Student: The target is ribonuclease H from Pezizomycotina, or possibly one domain of it: MPYKMVFRVDGGCRGNGRPGAIGAAAAVLDTSSGRGYRYMTKELPDYPTPTNQRAELTAIIMALEWALDRYQELNTSPHCFIDIYSDSRYAVDCMNIWTCTWYKNGWVNSRGFEVANRDLLEEAVDLELRVRDELGDLEFHWVPREDNALADKHCNEALDEKARYDSSSSDSDW

The starting design is a 70-residue minibinder: MKLSPSQQERLAEIYRKAARAREKGKEVVIHKIDLVRDDDDGREYLVVELTIYFPDGNERQRDIRHPRDQ

The two are predicted to dock like this:
Amino acid sequence: MPYKMVFRVDGGCRGNGRPGAIGAAAAVLDTSSGRGYRYMTKELPDYPTPTNQRAELTAIIMALEWALDRYQELNTSPHCFIDIYSDSRYAVDCMNIWTCTWYKNGWVNSRGFEVANRDLLEEAVDLELRVRDELGDLEFHWVPREDNALADKHCNEALDEKARYDSSSSDSDW
Amino acid sequence: MKLSPSQQERLAEIYRKAARAREKGKEVVIHKIDLVRDDDDGREYLVVELTIYFPDGNERQRDIRHPRDQ
């Protein structure tokens, strides 16, 4: 019996690379019935300084980790079909196109410098290879932002929570 | 671990919030409590990483940082 996992992911940053920037990532997993979903959010650490690109890659990593975790919870070893949807052309192109080249050339871009976000890209590739080796088929898809509303919603809620936490007057219960 | 007074109060607040969340039926798992020195600004930060599990199965992972005041 094949086992399907459909993820929608989003990452966001306020202050994009400047001091005091905050970032968050969200992953949304569809239920098998298609009538519900589960979500996970993560706040980015303050260092390296959050950027939109780093938040989007973090969201990809979250989905890959979640797929591995769900697989390990199964009592069987079914062949899996994993689809990850992102509204980040950068993140999707990294996973589908650019990391194949970078992995082989030692993570050097066309200008001869180390690829930006190498740390997250190496982590994402390592997880991708594990998923393909252990679980089965994995595809990364681009979607327009209007088709990614649930992931965007949870990502923005995580950013709002982080922003309130950084202000003593808006700190709320969990 | 040598926390500043403000870092001690921040950590105590984190524990109180975790306790209140547990009273409301959530689960809170603290993964990391550490002092981390940032090489760029030279300051030590209290770093707390935790996950909040909601009763409906959803999760929020928090990365809370608090600098040492001197």

Where do they meet?

Tutor: The binder's third strand pairs with a target strand, from Tyr39 to Glu43. Its first helix and nearby residues meet the target's helical Tyr165 and the tail ending in Trp174. All structures and outcomes here are computed rather than measured. Each trial is compared with the incumbent, the best design so far.

Student: Could R65K give the binder a tighter hold on the target?

Tutor: No, a looser hold is predicted. Binder Arg65, in the third strand, rests against target Pro45 and Asp46. Lysine keeps the charge, but the variant cannot be placed reliably, suggesting that arginine's reach or flat guanidinium group matters.

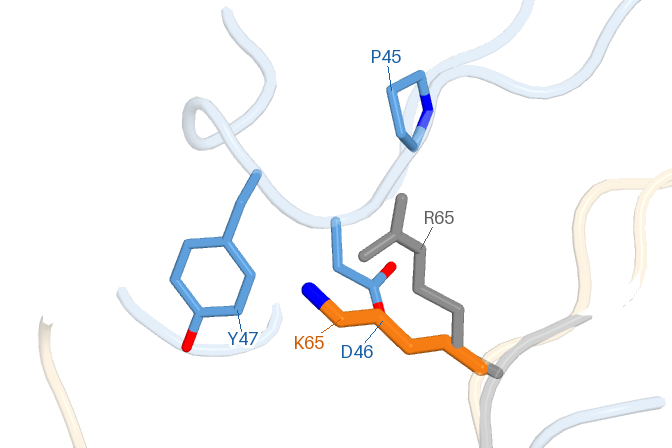
R65K is overlaid on the earlier pose near target Pro45, Asp46 and Tyr47, with the old side chain gray, the new one orange and target residues blue. Dashes in these pictures mark polar contacts in a single prediction; the description keeps to bonds found in a majority of the models.

Student: Does K17R lose or gain affinity?

Tutor: It is predicted to lose affinity. Binder Lys17, in the first helix, hydrogen-bonds to the backbone of target Ser172 and leans on Trp174. With arginine, the docking is uncertain; its broader tip may fit the tail poorly.

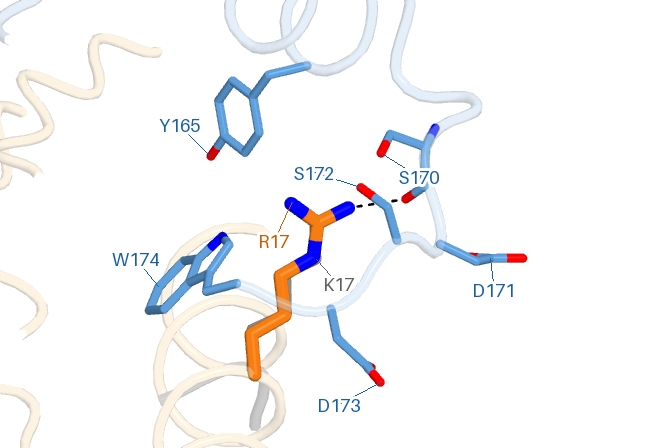
K17R is shown beside target Ser172, Asp173 and Trp174.

Student: Is K17Y+E59K expected to enhance or reduce affinity?

Tutor: It is expected to reduce it. Tyrosine replaces that same lysine, while the charge reverses at binder Glu59, which pairs with the backbone of target Tyr39 and Thr41 and touches Met40. No dependable arrangement emerges, and neither mutation can be blamed alone.

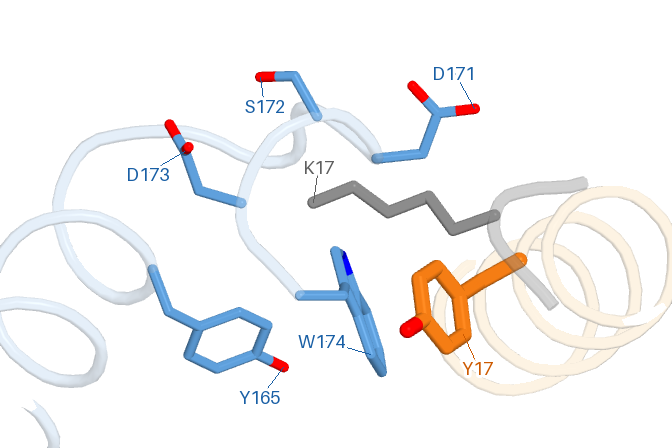
K17Y is shown near target Tyr165, Ser172 and Trp174.

Student: Does D63T leave the target more firmly bound?

Tutor: No, less firmly, by prediction. Binder Asp63, in the third strand, hydrogen-bonds through its backbone to target Glu43 and Lys162 and lies against Glu43 and Pro45. Threonine branches close to the backbone and may fit awkwardly, though the complex is too uncertain to show this.

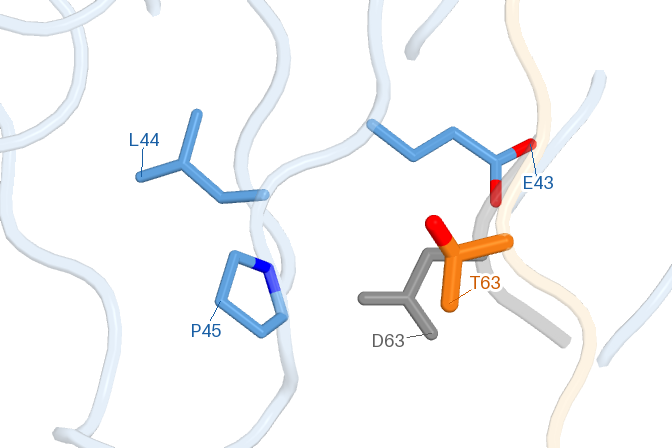
D63T is shown with target Glu43, Leu44 and Pro45.

Student: Could D40R+E59Q tighten the hold?

Tutor: Yes, the predicted hold is far tighter, and this becomes the incumbent. In a binder loop, Asp40 only grazes target Tyr47, whereas Arg40 settles against Pro48. Binder Gln59 keeps the strand pairing and Met40 contact. Binder Tyr45, Gln61 and Arg62 gain contacts with target Tyr47, Met40 and Trp174 respectively, although Asp63 lets go of target Glu43 and Lys162. Removing negative charge plausibly suits this acid-rich site, but the credit belongs to the pair.

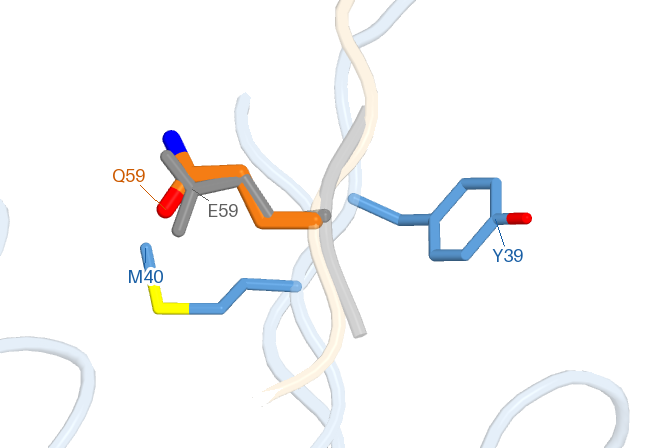
E59Q is shown beside target Tyr39 and Met40.

Student: Does K26F lose or gain affinity against this incumbent?

Tutor: It loses a great deal of predicted affinity. Binder Lys26, in a loop, lies against target Trp174 and hydrogen-bonds to its backbone. Phenylalanine cannot donate that bond, which may be why the variant finds no convincing placement.

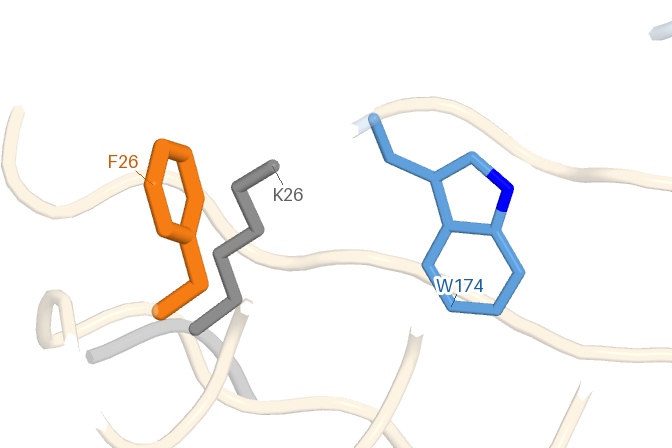
K26F is shown with target Trp174.

Student: Is N58L expected to be affinity-enhancing or affinity-reducing?

Tutor: It is expected to be strongly reducing. Binder Asn58, early in the third strand, touches target Tyr39 and hydrogen-bonds to its backbone. Leucine is similar in size but nonpolar, and the docking becomes doubtful. The amide may secure this end of the pairing.

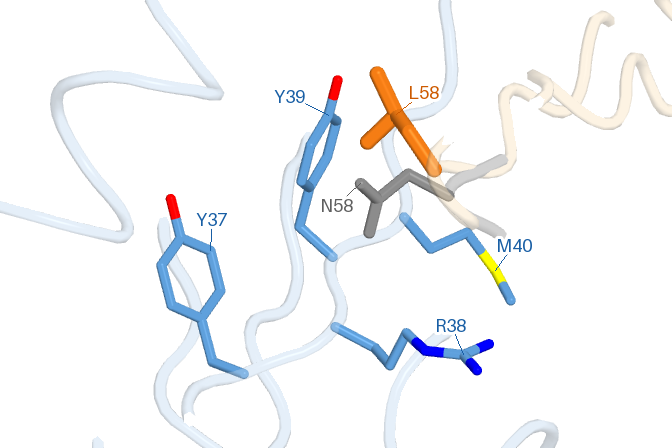
N58L is overlaid on the earlier pose near target Arg38, Tyr39 and Met40.

Student: Does R60E+Q61I bind the target more firmly?

Tutor: No, far less firmly in the prediction. In the third strand, binder Arg60 forms a salt bridge with target Glu161, while Gln61 pairs with target Thr41 and Glu43 and touches Met40 and Lys42. The new glutamate could repel Glu161, but the variant's contacts are unreliable and isoleucine's share is unknown.

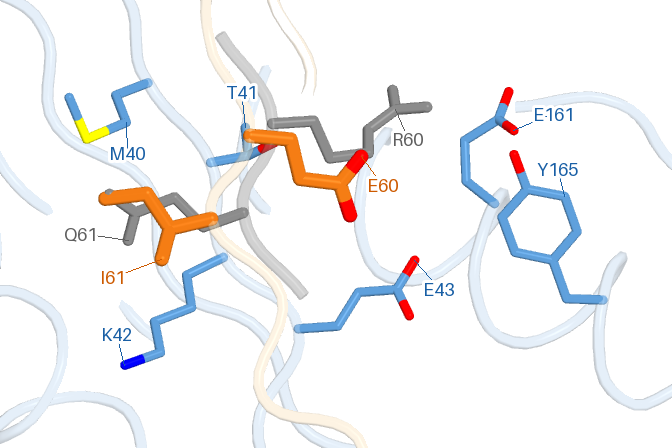
R60E+Q61I is overlaid on the earlier pose near target Thr41, Lys42, Glu43 and Glu161.

Student: Could D63H give a tighter hold?

Tutor: Yes, the modelled hold is tighter, and the mutation is kept. The incumbent's Asp63 touches only target Pro45. His63 lies along Glu43, Leu44 and Pro45, and its backbone regains the bonds to target Glu43 and Lys162. A ring with little charge probably suits this acidic neighbourhood. Binder Arg40 trades target Pro48 for hydrogen bonds to Thr49 and the Asp46 backbone, and binder Ile64 meets target Tyr165, though some packing on Tyr47 and Trp174 disappears.

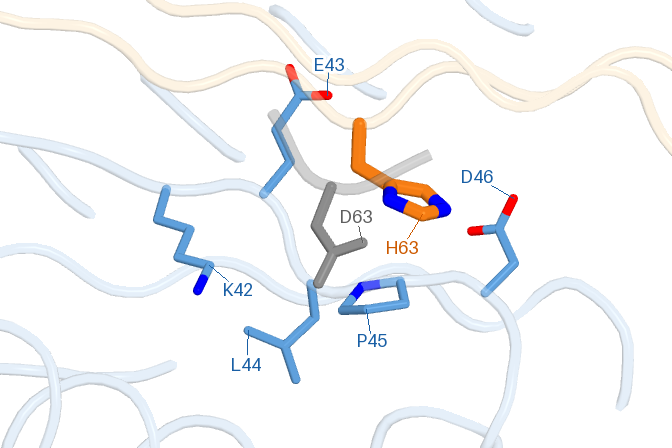
D63H is shown with target Glu43, Leu44 and Pro45.

Student: Does D39M+N58H lose or gain affinity?

Tutor: A large loss is predicted. Binder loop residue Asp39 just brushes target Tyr47, and methionine finds no lasting partner. Binder His58 still touches and hydrogen-bonds to target Tyr39, but no longer to its backbone, while His63 loses its packing against target Glu43 and Leu44. The backbone bond again seems important, although this pair cannot establish that.

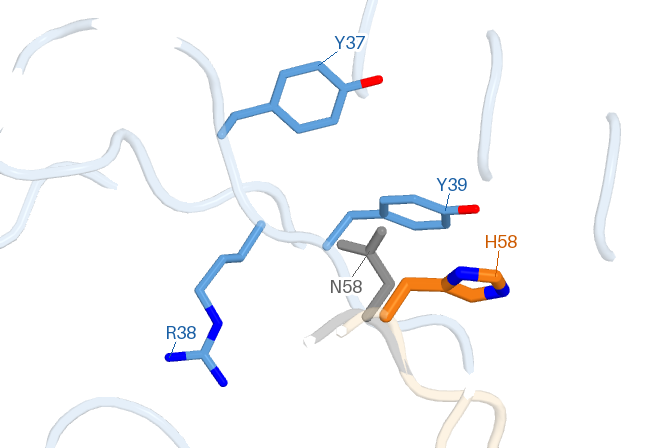
N58H is shown beside target Tyr37, Arg38 and Tyr39.

Student: Is I52E expected to enhance or reduce affinity?

Tutor: It is expected to do neither, so the incumbent stays. Binder Ile52, in the second strand, sits against target Trp174; glutamate keeps that contact and adds a hydrogen bond. Binder Lys17 engages the tail further, but Arg20 and Lys24 lose their salt bridges to target Asp173. The gains and losses may cancel.

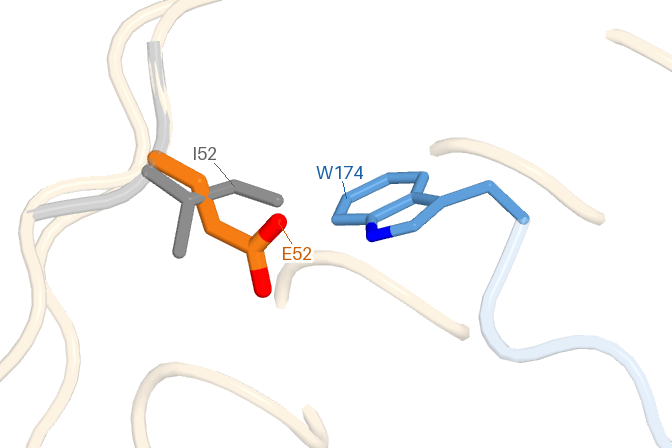
I52E is shown with target Trp174.

Student: Does H63T leave the target more firmly bound?

Tutor: No, it is predicted to be much less firmly bound. Binder His63's packing and backbone bonds give way to faint contact with target Glu43 and Lys162. Threonine trails both aspartate and histidine here, so simply removing the negative charge seems insufficient; shape probably matters too.

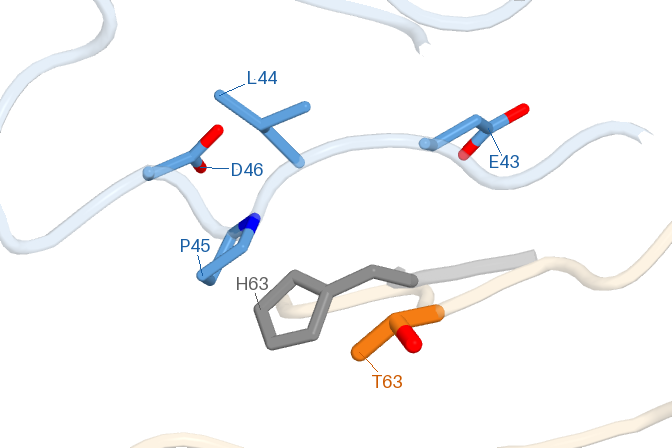
H63T is shown near target Glu43, Leu44 and Pro45.

Student: Could Q61S tighten the hold?

Tutor: No, the computed hold stays similar, and binder Gln61 remains. Serine preserves the backbone pairing with target Thr41 and Glu43 and the contact with Lys42. Those hydrogen bonds need no long side chain, which likely explains the tolerance.

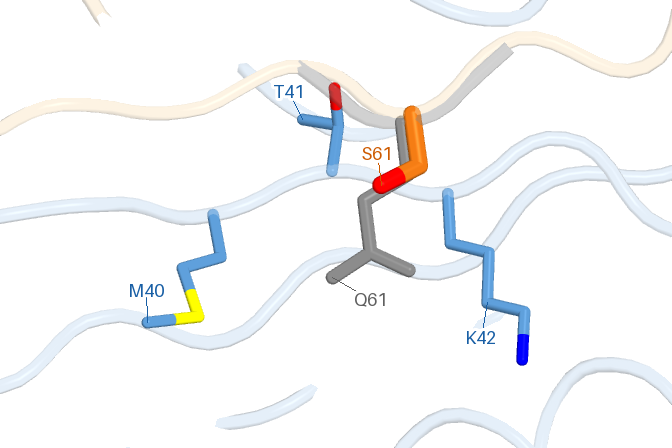
Q61S is shown beside target Met40, Thr41 and Lys42.

Student: Does I64L lose or gain affinity?

Tutor: It gains predicted affinity and joins the incumbent. At this third-strand position, both side chains rest on target Tyr165. Binder Arg60 also picks up its salt bridge to target Glu161, which comes and goes between models. Moving the branch away from the backbone may improve the fit, but the contacts do not settle why.

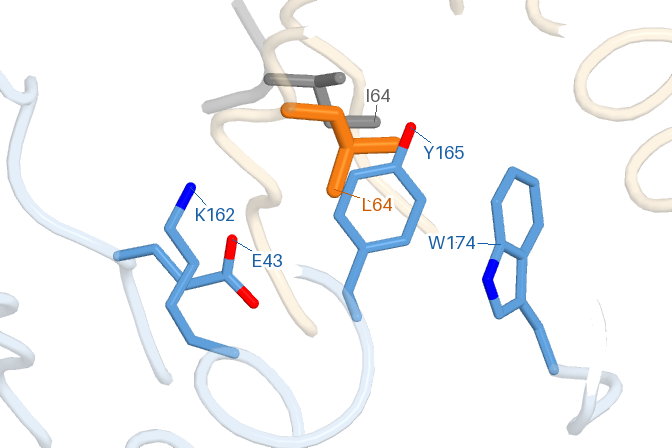
I64L is shown among target Glu43, Lys162, Tyr165 and Trp174.

Student: Is K26L expected to be enhancing or reducing?

Tutor: It is expected to reduce affinity. Leucine loses binder Lys26's hydrogen bond to the target Trp174 backbone and scarcely reaches that residue, although binder Lys17 gains contact with target Asp171. Together with phenylalanine's result, this suggests that hydrophobic bulk cannot replace the charged amine.

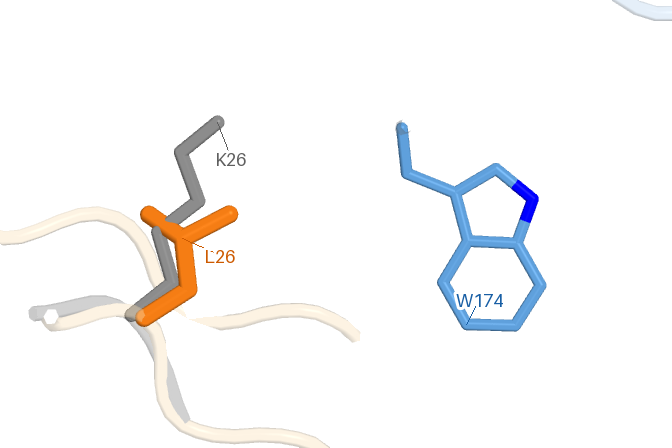
K26L is shown beside target Trp174.

Student: Does R10Q bind the target more firmly than the incumbent?

Tutor: No, about as firmly in the prediction, so it is not kept. Binder Arg10, in the first helix, touches and hydrogen-bonds to target Tyr165 and Ser169. Glutamine only skims them. Binder Val28 also leaves target Trp174, while Arg60 gains packing against target Glu161. Arg10's bonds may add little because water competes for the same groups.

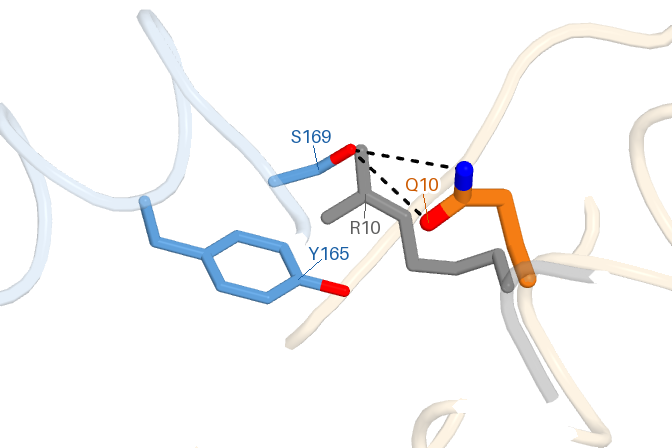
R10Q is shown with target Tyr165 and Ser169.

Student: Could N58L+L64S give a tighter hold?

Tutor: No, the predicted hold is far looser. Binder Asn58 and Leu64 engage target Tyr39 and Tyr165 respectively; neither replacement keeps a steady contact, and the binder docks differently. N58L is already costly alone in an earlier incumbent, so serine's own effect is unclear.

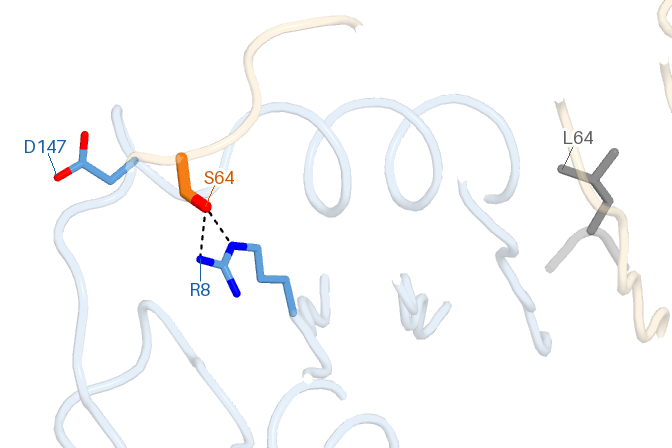
L64S is shown near target Arg8 and Asp147, with the old binder overlaid on the new pose.

Student: Which design ranks best overall?

Tutor: The one carrying D40R+E59Q+D63H+I64L, predicted to bind far better than the start: MKLSPSQQERLAEIYRKAARAREKGKEVVIHKIDLVRDDRDGREYLVVELTIYFPDGNQRQRHLRHPRDQ

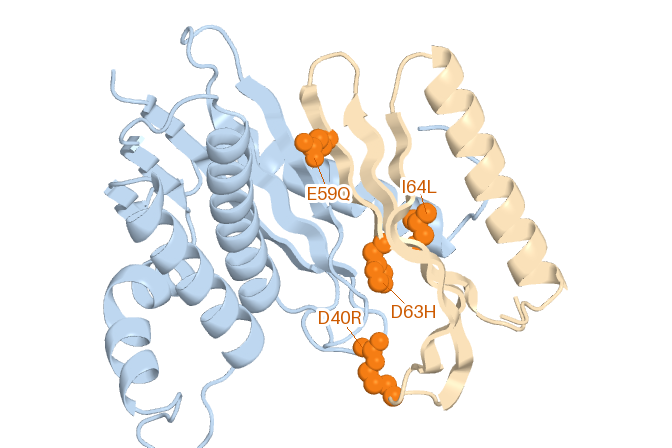
The whole complex shows the target in pale blue and the binder in pale orange, with the side chains of D40R+E59Q+D63H+I64L as orange spheres.

Student: What does this target want from a binder?

Tutor: The predictions favor a strand whose backbone, at binder positions 59 and 61, pairs with target Tyr39, Thr41 and Glu43. Position 61 accepts glutamine or serine. Around that pairing, they favor binder Asn58's amide at the target Tyr39 backbone, His63's ring along target Glu43 to Pro45, and Leu64's hydrophobic side chain on target Tyr165.

They also favor positive charge near the target's acids: binder Arg65 by target Asp46, and Arg40 together with neutral Gln59. The best design retains binder Arg60 and Arg62 at target Glu161, and Arg20 and Lys24 at target Asp173, though none of these is tested alone. Around target Trp174, lysines are preferred at binder positions 17 and 26, where they bond to the tail's backbone. Binder position 52 tolerates glutamate, and position 10 glutamine.

The binder changes predicted to be worth avoiding are hydrophobic residues at 26 or 58, threonine at 63, and the seemingly conservative swaps K17R and R65K, which keep the charge but alter the shape.